User: A proline in one of the target's helices lies against a pair of antibody tyrosines, in a site ringed by charged side chains. The target is a DUF2513 domain-containing protein from Chloroflexota, possibly just one domain of it.

Target: MKGPLDHPEARLLLAGLARGGRLRDARDLEGVKRVTFELDGEARAVSPEAVAALVAAGLIDSNKKFPSATYWLTEAGKRAAAARALPRQGPLNTD

Starting antibody Fv: VH: QVQLKQSGPGLVQPSQSLSITCTVSGFSLTRFDVHWVRQSPGKGLEWLGVIWENGSTDYNTPFTSRLSINKDNSKSQVFFKMNSLQSNDTAIYYCARPLSFLPLALGYWGQGTLVTVSA VL: DILLTQSPVILSVSPGERVSFSCRASQSISNKLHWYQQRTNGSPRLLIKYATQSVDGIPSRFSGSGSGTDFTLSINSVESEDIADYYCQQSYSYPYTFGAGTKLELK

Predicted starting complex, target first:
Amino acid sequence: MKGPLDHPEARLLLAGLARGGRLRDARDLEGVKRVTFELDGEARAVSPEAVAALVAAGLIDSNKKFPSATYWLTEAGKRAAAARALPRQGPLNTD
Amino acid sequence: QVQLKQSGPGLVQPSQSLSITCTVSGFSLTRFDVHWVRQSPGKGLEWLGVIWENGSTDYNTPFTSRLSINKDNSKSQVFFKMNSLQSNDTAIYYCARPLSFLPLALGYWGQGTLVTVSA
Amino acid sequence: DILLTQSPVILSVSPGERVSFSCRASQSISNKLHWYQQRTNGSPRLLIKYATQSVDGIPSRFSGSGSGTDFTLSINSVESEDIADYYCQQSYSYPYTFGAGTKLELK
Repeated sequence: MKGPLDHPEARLLLAGLARGGRLRDARDLEGVKRVTFELDGEARAVSPEAVAALVAAGLIDSNKKFPSATYWLTEAGKRAAAARALPRQGPLNTD
Repeated sequence: QVQLKQSGPGLVQPSQSLSITCTVSGFSLTRFDVHWVRQSPGKGLEWLGVIWENGSTDYNTPFTSRLSINKDNSKSQVFFKMNSLQSNDTAIYYCARPLSFLPLALGYWGQGTLVTVSA
Repeated sequence: DILLTQSPVILSVSPGERVSFSCRASQSISNKLHWYQQRTNGSPRLLIKYATQSVDGIPSRFSGSGSGTDFTLSINSVESEDIADYYCQQSYSYPYTFGAGTKLELK
């Protein structure tokens, strides 16, 4: 496994965004940047390294707002998330 | 409420296949990945692979040629199949789900299935 | 693959004592380290996630510390129900890997 999809948290963030999840950064009261991911009413802190990996690969982009930003899938990100198609019924897994 | 229940223990002849069904409740297989981990005297706890919510799979390298994970979302079942078992494949096999959607710690585990490969 | 080395192999302590379990990673894994308890005939039970974060339903006597390569699980006052094997696991990269475990015994 190589690239940003070999990073477990980054891979799940990509899949979660494709499911309608929301990825945002914001600064807390002490000015520290916090990255959160929300899906199905649950919010979780996520590592900035995972976000950076997806940005560097061109799979997500942001509105670049201050003091908080929202991220979304690029067209490449949508294709990467979709590439995990369900296997056909049979004895072998697909890739 | 989250539960993963595994089919019972197995005795397997050398070079035969192992099949385990993990039946889940309290969550949807369309929303959560399911992982498989085994525990053996020789190698301890070993991650075997994962089936993702969309049905794609990833396997640990030593198992890629003989491991197959499938699922039926409507029946809430995950199917684990491993071919060409040898004596060192004797282990307790677990299905497990992450605590939350993100790829974090495995918060929910099946009861385990003891698989013995006869010498 | 990332190797996790746990030490010691066995810890023997009296009830009420503080105990610490060590896990060392072969490379930096940030905070992507999780701790599990396994009682005899039981499945693994998640105790601590992301090195230091509490898990709902786990007694507050369990805590975790560390980042990078050196991680510690602590029980601040051991109880008899804590007799078990303890494992660390990393989720920094695939494949996920586990340490070999530390057995906790009461004297």

How should I read the results?

Model: All structures and outcomes here are computed, not measured. HC and LC are the antibody's heavy and light chains, numbered sequentially. Each mutant is compared with the incumbent, the best design so far.

User: What does HC W52F do? HC Trp52 rests against target Arg11, Leu12 and Arg84.

Model: It ranks better and becomes the incumbent. HC Phe52 keeps only Arg11, the pose shifts, and LC Tyr94 gains a backbone hydrogen bond with target Asp6. The smaller ring may let the antibody settle differently.

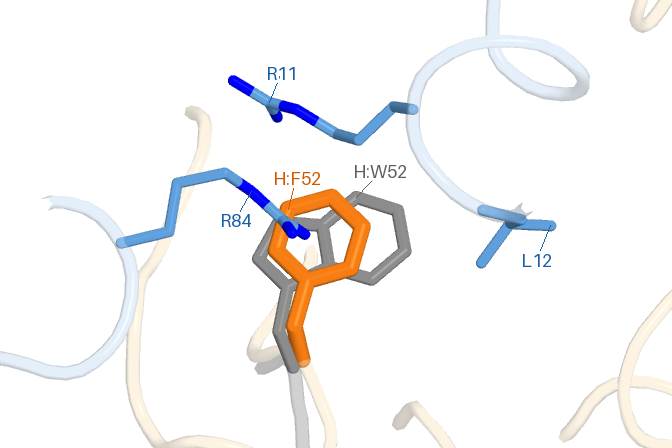
HC W52F with target Arg11, Leu12 and Arg84, showing the old side chain in gray, the new in orange and target residues in blue. Here and below, any dashes link polar atoms that lie close in one sampled model; a bond that most other predictions lack is treated as absent in the text.

User: And HC N54G? HC Asn54 hydrogen-bonds to target Arg84's backbone and contacts Ala85.

Model: This mutant ranks worse. Glycine only grazes that loop, and although HC Glu53 gains a salt bridge with Arg84, the lost hydrogen bond probably matters more.

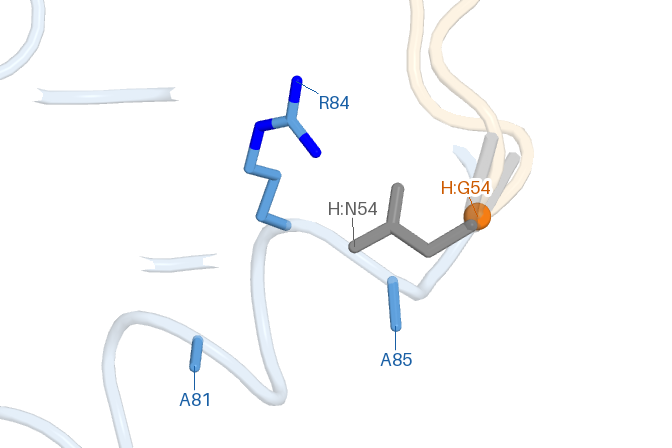
HC N54G with target Ala81, Arg84 and Ala85.

User: What about HC P103L+L104F? HC Pro103 has no lasting contact, while HC Leu104 covers target Pro8, Glu9 and Leu12.

Model: The ranking is about the same, so the incumbent stays. HC Leu103 finds no steady partner, and HC Phe104 covers the same patch. The extra bulk seems to add little.

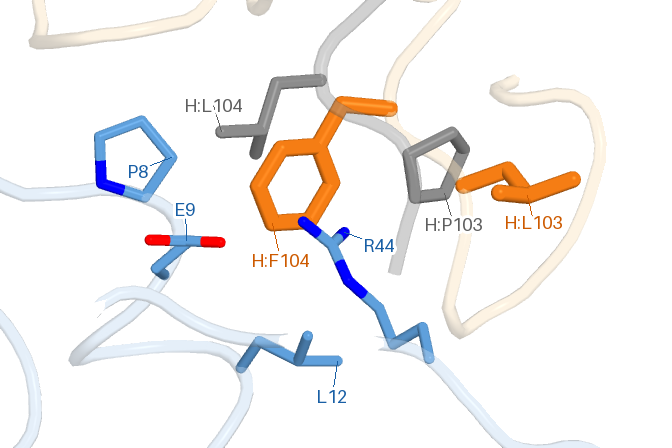
HC P103L+L104F with target Pro8, Glu9, Leu12 and Arg44.

User: LC Ser30 just brushes target Glu49. How does LC S30R fare?

Model: It ranks worse. The arginine does form a salt bridge with Glu49, so the contacts don't explain the result.

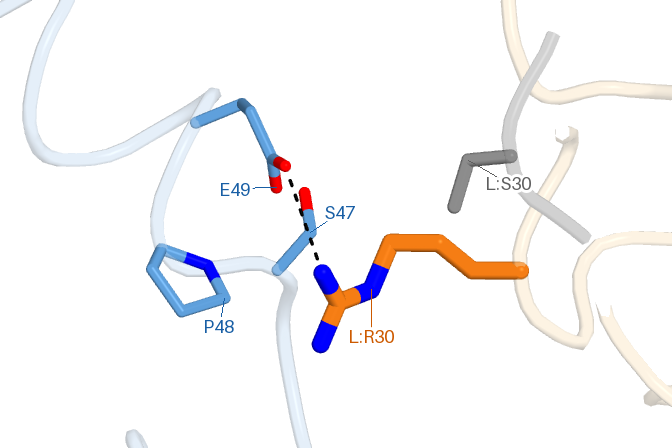
LC S30R with target Ser47, Pro48 and Glu49.

User: And LC Y94P? LC Tyr94 lies against target Asp6 and Pro8, its backbone hydrogen-bonding to Lys2 and Asp6.

Model: That ranks far worse, with no reliable placement on the target. Proline removes the aromatic ring and backbone NH and restricts the loop, any of which could undo this attachment.

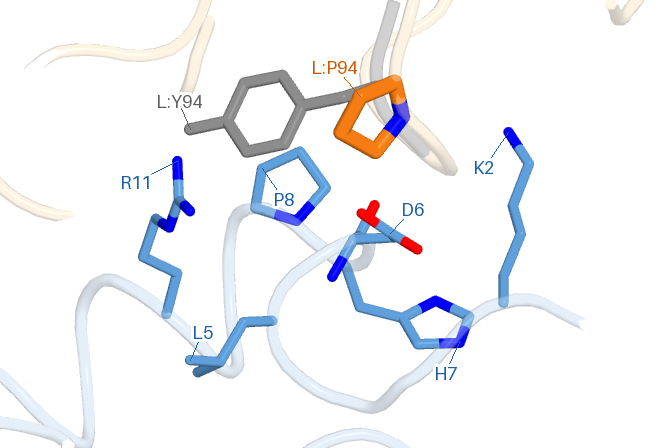
LC Y94P laid onto the earlier design's pose, with target Lys2, Asp6 and Pro8.

User: What if HC N54E replaces the asparagine bonded to target Arg84's backbone?

Model: The mutant ranks worse. Glutamate contacts Arg84 and Ala85 and forms a salt bridge with Arg84, but the backbone bond is gone. Like glycine, it has no side-chain hydrogen-bond donor, which may be what this loop needs.

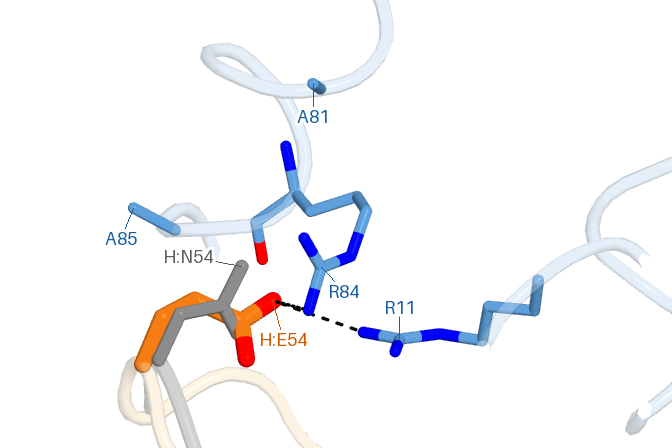
HC N54E with target Arg11, Arg84 and Ala85.

User: LC Ser93 skims target Lys2, Asp6 and Pro8. What comes of LC S93L?

Model: It ranks better and is carried forward. Leucine nestles against Lys2, Asp6 and His7, while LC Tyr92 gains contact and a backbone hydrogen bond with His7. The larger side chain probably fills space that serine leaves open.

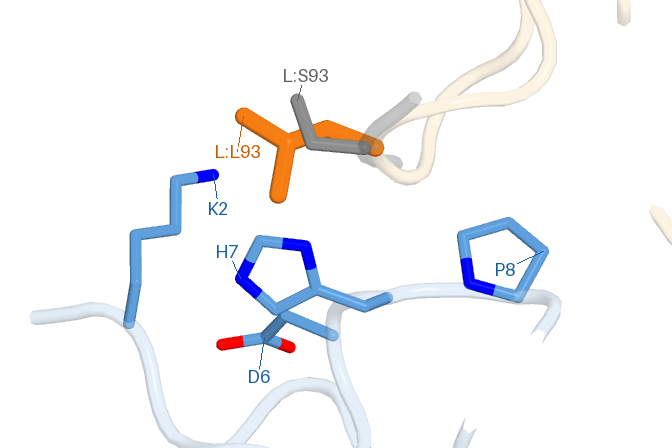
LC S93L with target Lys2, Asp6, His7 and Pro8.

User: What about HC R31T+LC L93S? HC Arg31 has a salt bridge with target Asp40 and a backbone hydrogen bond with the like-charged Arg19. LC Leu93 has the contacts just described.

Model: Together they rank worse. Threonine loses both bonds, and serine hardly reaches the target. Undoing the leucine probably contributes, given the previous mutant, but the threonine's share is unclear.

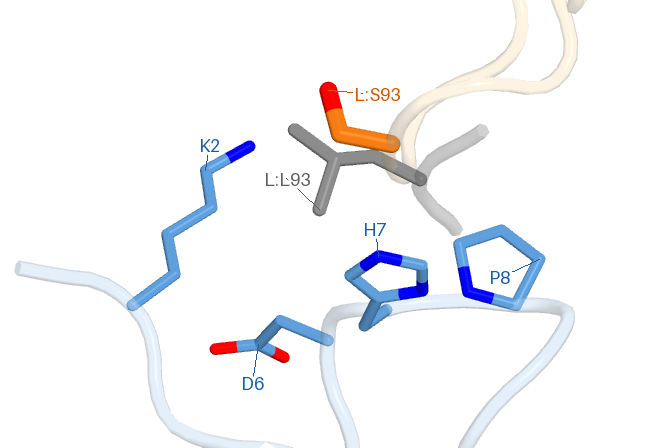
LC L93S with target Lys2, Asp6, His7 and Pro8.

User: And HC D33I+LC Y92A? HC Asp33 grazes target Leu12, and LC Tyr92 holds target His7.

Model: This pair ranks far worse. Isoleucine gains contact with Leu12, but alanine loses the hold on His7, the pose shifts, and LC Lys32 loses its salt bridge with target Glu9. Either mutation could be responsible.

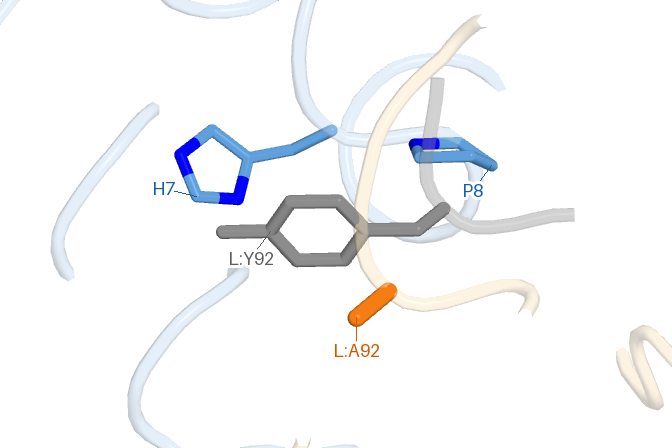
LC Y92A with target His7 and Pro8.

User: How about HC S56G+LC Q53E? HC Ser56 is in faint contact with target Arg11 and Arg84, and LC Gln53 has no steady partner.

Model: The mutant ranks better, and both mutations join the incumbent. LC Glu53 forms a salt bridge with target Arg44. HC Gly56 only brushes Arg84, but HC Glu53 now pairs with Arg11 and HC Asn54 bonds to target Ala83's backbone. Charge pairing, loop flexibility or both could explain the gain.

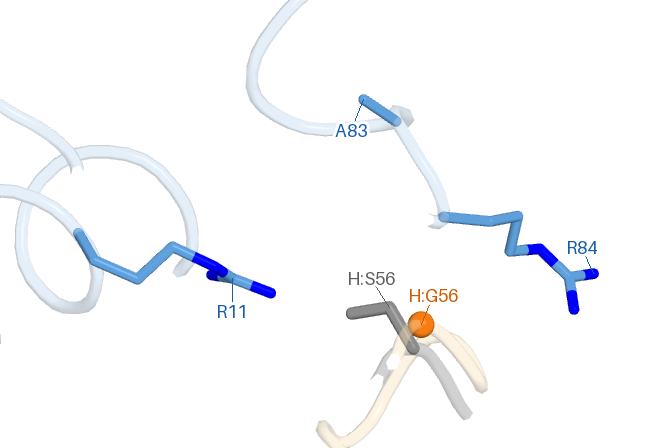
HC S56G with target Arg11, Ala83 and Arg84.

User: Does HC N54G behave differently in this background? HC Asn54 now hydrogen-bonds to the backbone of target Ala81 and Ala83, and through its own backbone to Arg84.

Model: Again it ranks worse. Those bonds vanish, as do the backbone bond from HC Thr57 to Arg84 and the salt bridge from HC Glu53 to Arg11. The asparagine appears to steady its neighbors too.

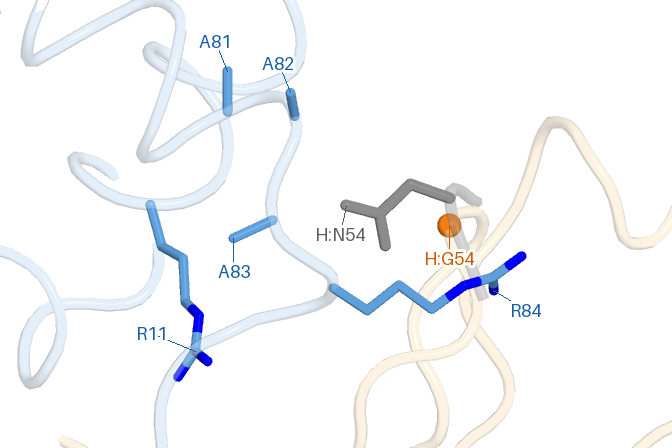
HC N54G with target Ala81, Ala83 and Arg84.

User: LC Pro95 lightly touches target Arg88. What does LC P95R do?

Model: It ranks worse. Arginine makes no lasting contact. Proline may help shape the antibody loop, and a positive charge could be unwelcome near Arg88.

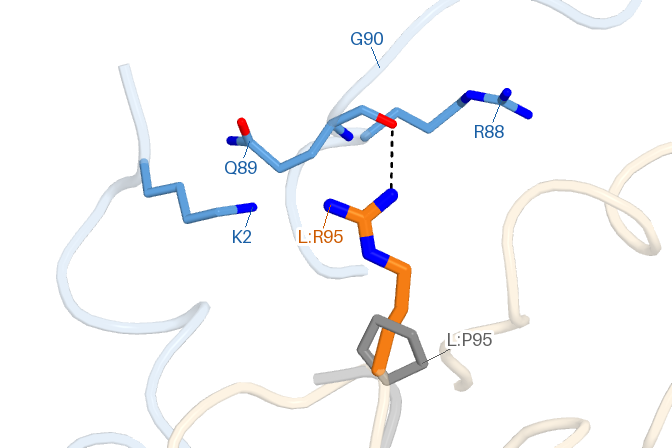
LC P95R with target Lys2 and Arg88.

User: And HC L102K+LC L93I? HC Leu102 contacts target Glu9, Leu12, Leu13 and Phe37, with a backbone hydrogen bond to Arg44. LC Leu93 meets target Lys2, Asp6 and His7.

Model: The combination ranks far worse and yields no dependable pose. Lysine puts a charge into a largely hydrophobic patch, a plausible cause, but isoleucine's different branching could also interfere.

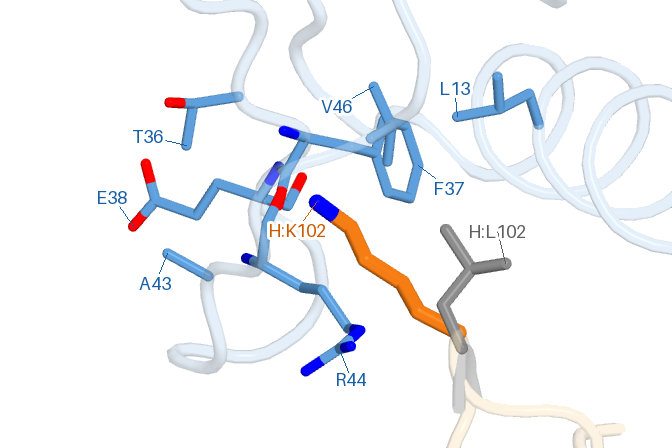
HC L102K laid onto the earlier design's pose, with target Leu13, Phe37 and Arg44.

User: What about LC S91I+Y96T? LC Ser91 skims target Pro8, and LC Tyr96 presses against it.

Model: They rank worse. Isoleucine gets no firmer contact, and threonine drops away from the target. Aromatic rings stack well on proline, so losing tyrosine may be the cost, though neither mutation is tested alone.

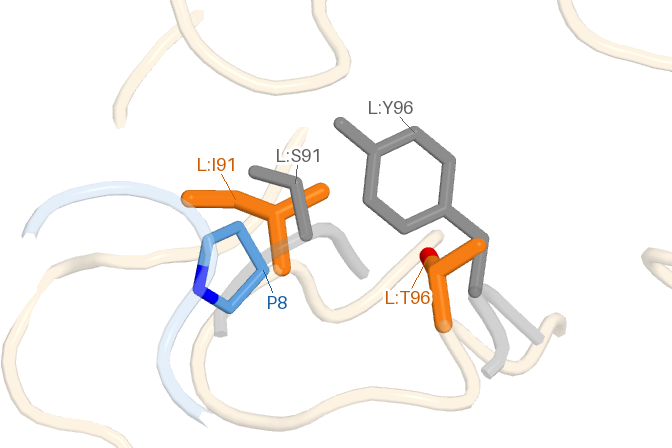
LC S91I+Y96T with target Pro8.

User: How does HC D33Q do, given HC Asp33's slight contact with target Leu12?

Model: It ranks worse. Glutamine has no steady contact, and HC Glu53 switches its salt bridge from target Arg11 to Arg19. Aspartate may act indirectly, by organizing nearby side chains.

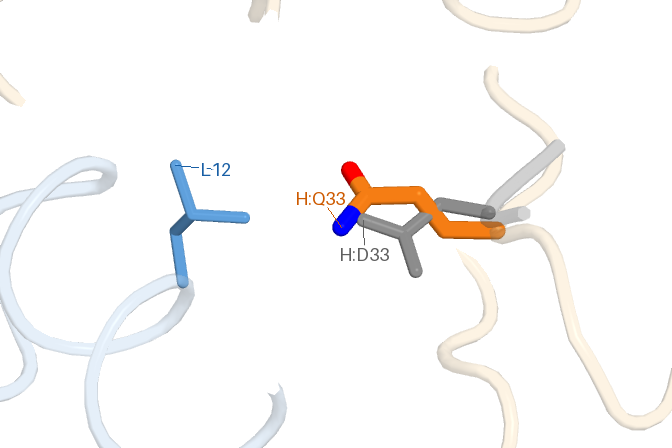
HC D33Q with target Leu12.

User: And HC F101L? HC Phe101 spreads across target Leu12, Ala15, Gly16, Arg19, Phe37 and Leu39.

Model: This ranks better and takes over as the incumbent. Leucine instead meets target Asp40 and Glu42, with a backbone hydrogen bond to Glu42. HC Ser100 also bonds to Glu42, while HC Leu102 leaves Leu12 and gains Leu39 and Glu42. The smaller residue seems to let the loop settle along the target's strands.

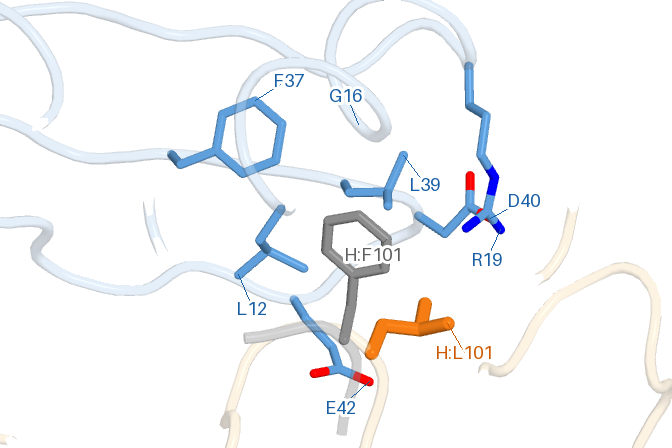
HC F101L with target Leu12, Phe37, Leu39, Asp40 and Glu42.

User: HC Gly55 brushes target Arg84. What happens with HC G55M?

Model: The ranking is essentially unchanged, and the mutation is not kept. Methionine also just brushes Arg84, apparently finding nothing to fill.

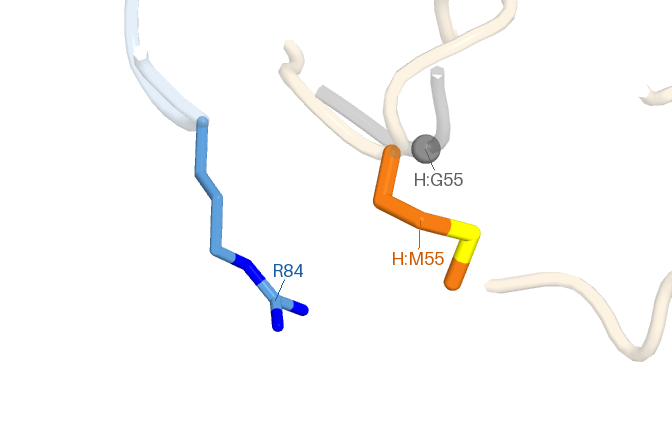
HC G55M with target Arg84.

User: Which design is best overall?

Model: The one carrying HC W52F+S56G+F101L and LC Q53E+S93L. It ranks far better than the start and has a confidently predicted interface, though whether it really binds is unknown.

Final design: VH: QVQLKQSGPGLVQPSQSLSITCTVSGFSLTRFDVHWVRQSPGKGLEWLGVIFENGGTDYNTPFTSRLSINKDNSKSQVFFKMNSLQSNDTAIYYCARPLSLLPLALGYWGQGTLVTVSA VL: DILLTQSPVILSVSPGERVSFSCRASQSISNKLHWYQQRTNGSPRLLIKYATESVDGIPSRFSGSGSGTDFTLSINSVESEDIADYYCQQSYLYPYTFGAGTKLELK

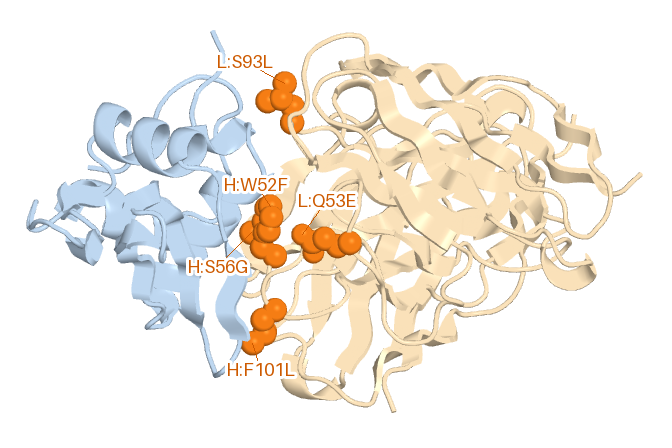
The whole final complex, with the target in pale blue, the binder in pale orange and side chains that differ from the start as orange spheres.

User: So what does this target want from a binder?

Model: The predictions favor covering the target from Lys2 to Pro8 with LC Tyr92, Leu93, Tyr94 and Tyr96, which combine rings, hydrophobic bulk and backbone hydrogen bonds. They favor leucines at HC 101 and 102 along the target stretch from Phe37 to Arg44, and leucine or phenylalanine at HC 104 over Pro8 and Leu12. Phenylalanine beats tryptophan at HC 52, beside target Arg11, and HC 54 suits asparagine, which bonds to the target backbone at Ala81 and Ala83.

Around these, the best design pairs HC Arg31 with target Asp40, HC Glu53 with Arg11, HC Asp58 with Arg88, LC Lys32 with Glu9 and LC Glu53 with Arg44. A new salt bridge is no guarantee, as LC S30R and HC N54E show.

The predictions also disfavor proline at LC 94, arginine at LC 95, glycine at HC 54 and glutamine at HC 33. On the weaker evidence of paired mutations, they argue against lysine at HC 102 and against removing the tyrosines at LC 92 and 96.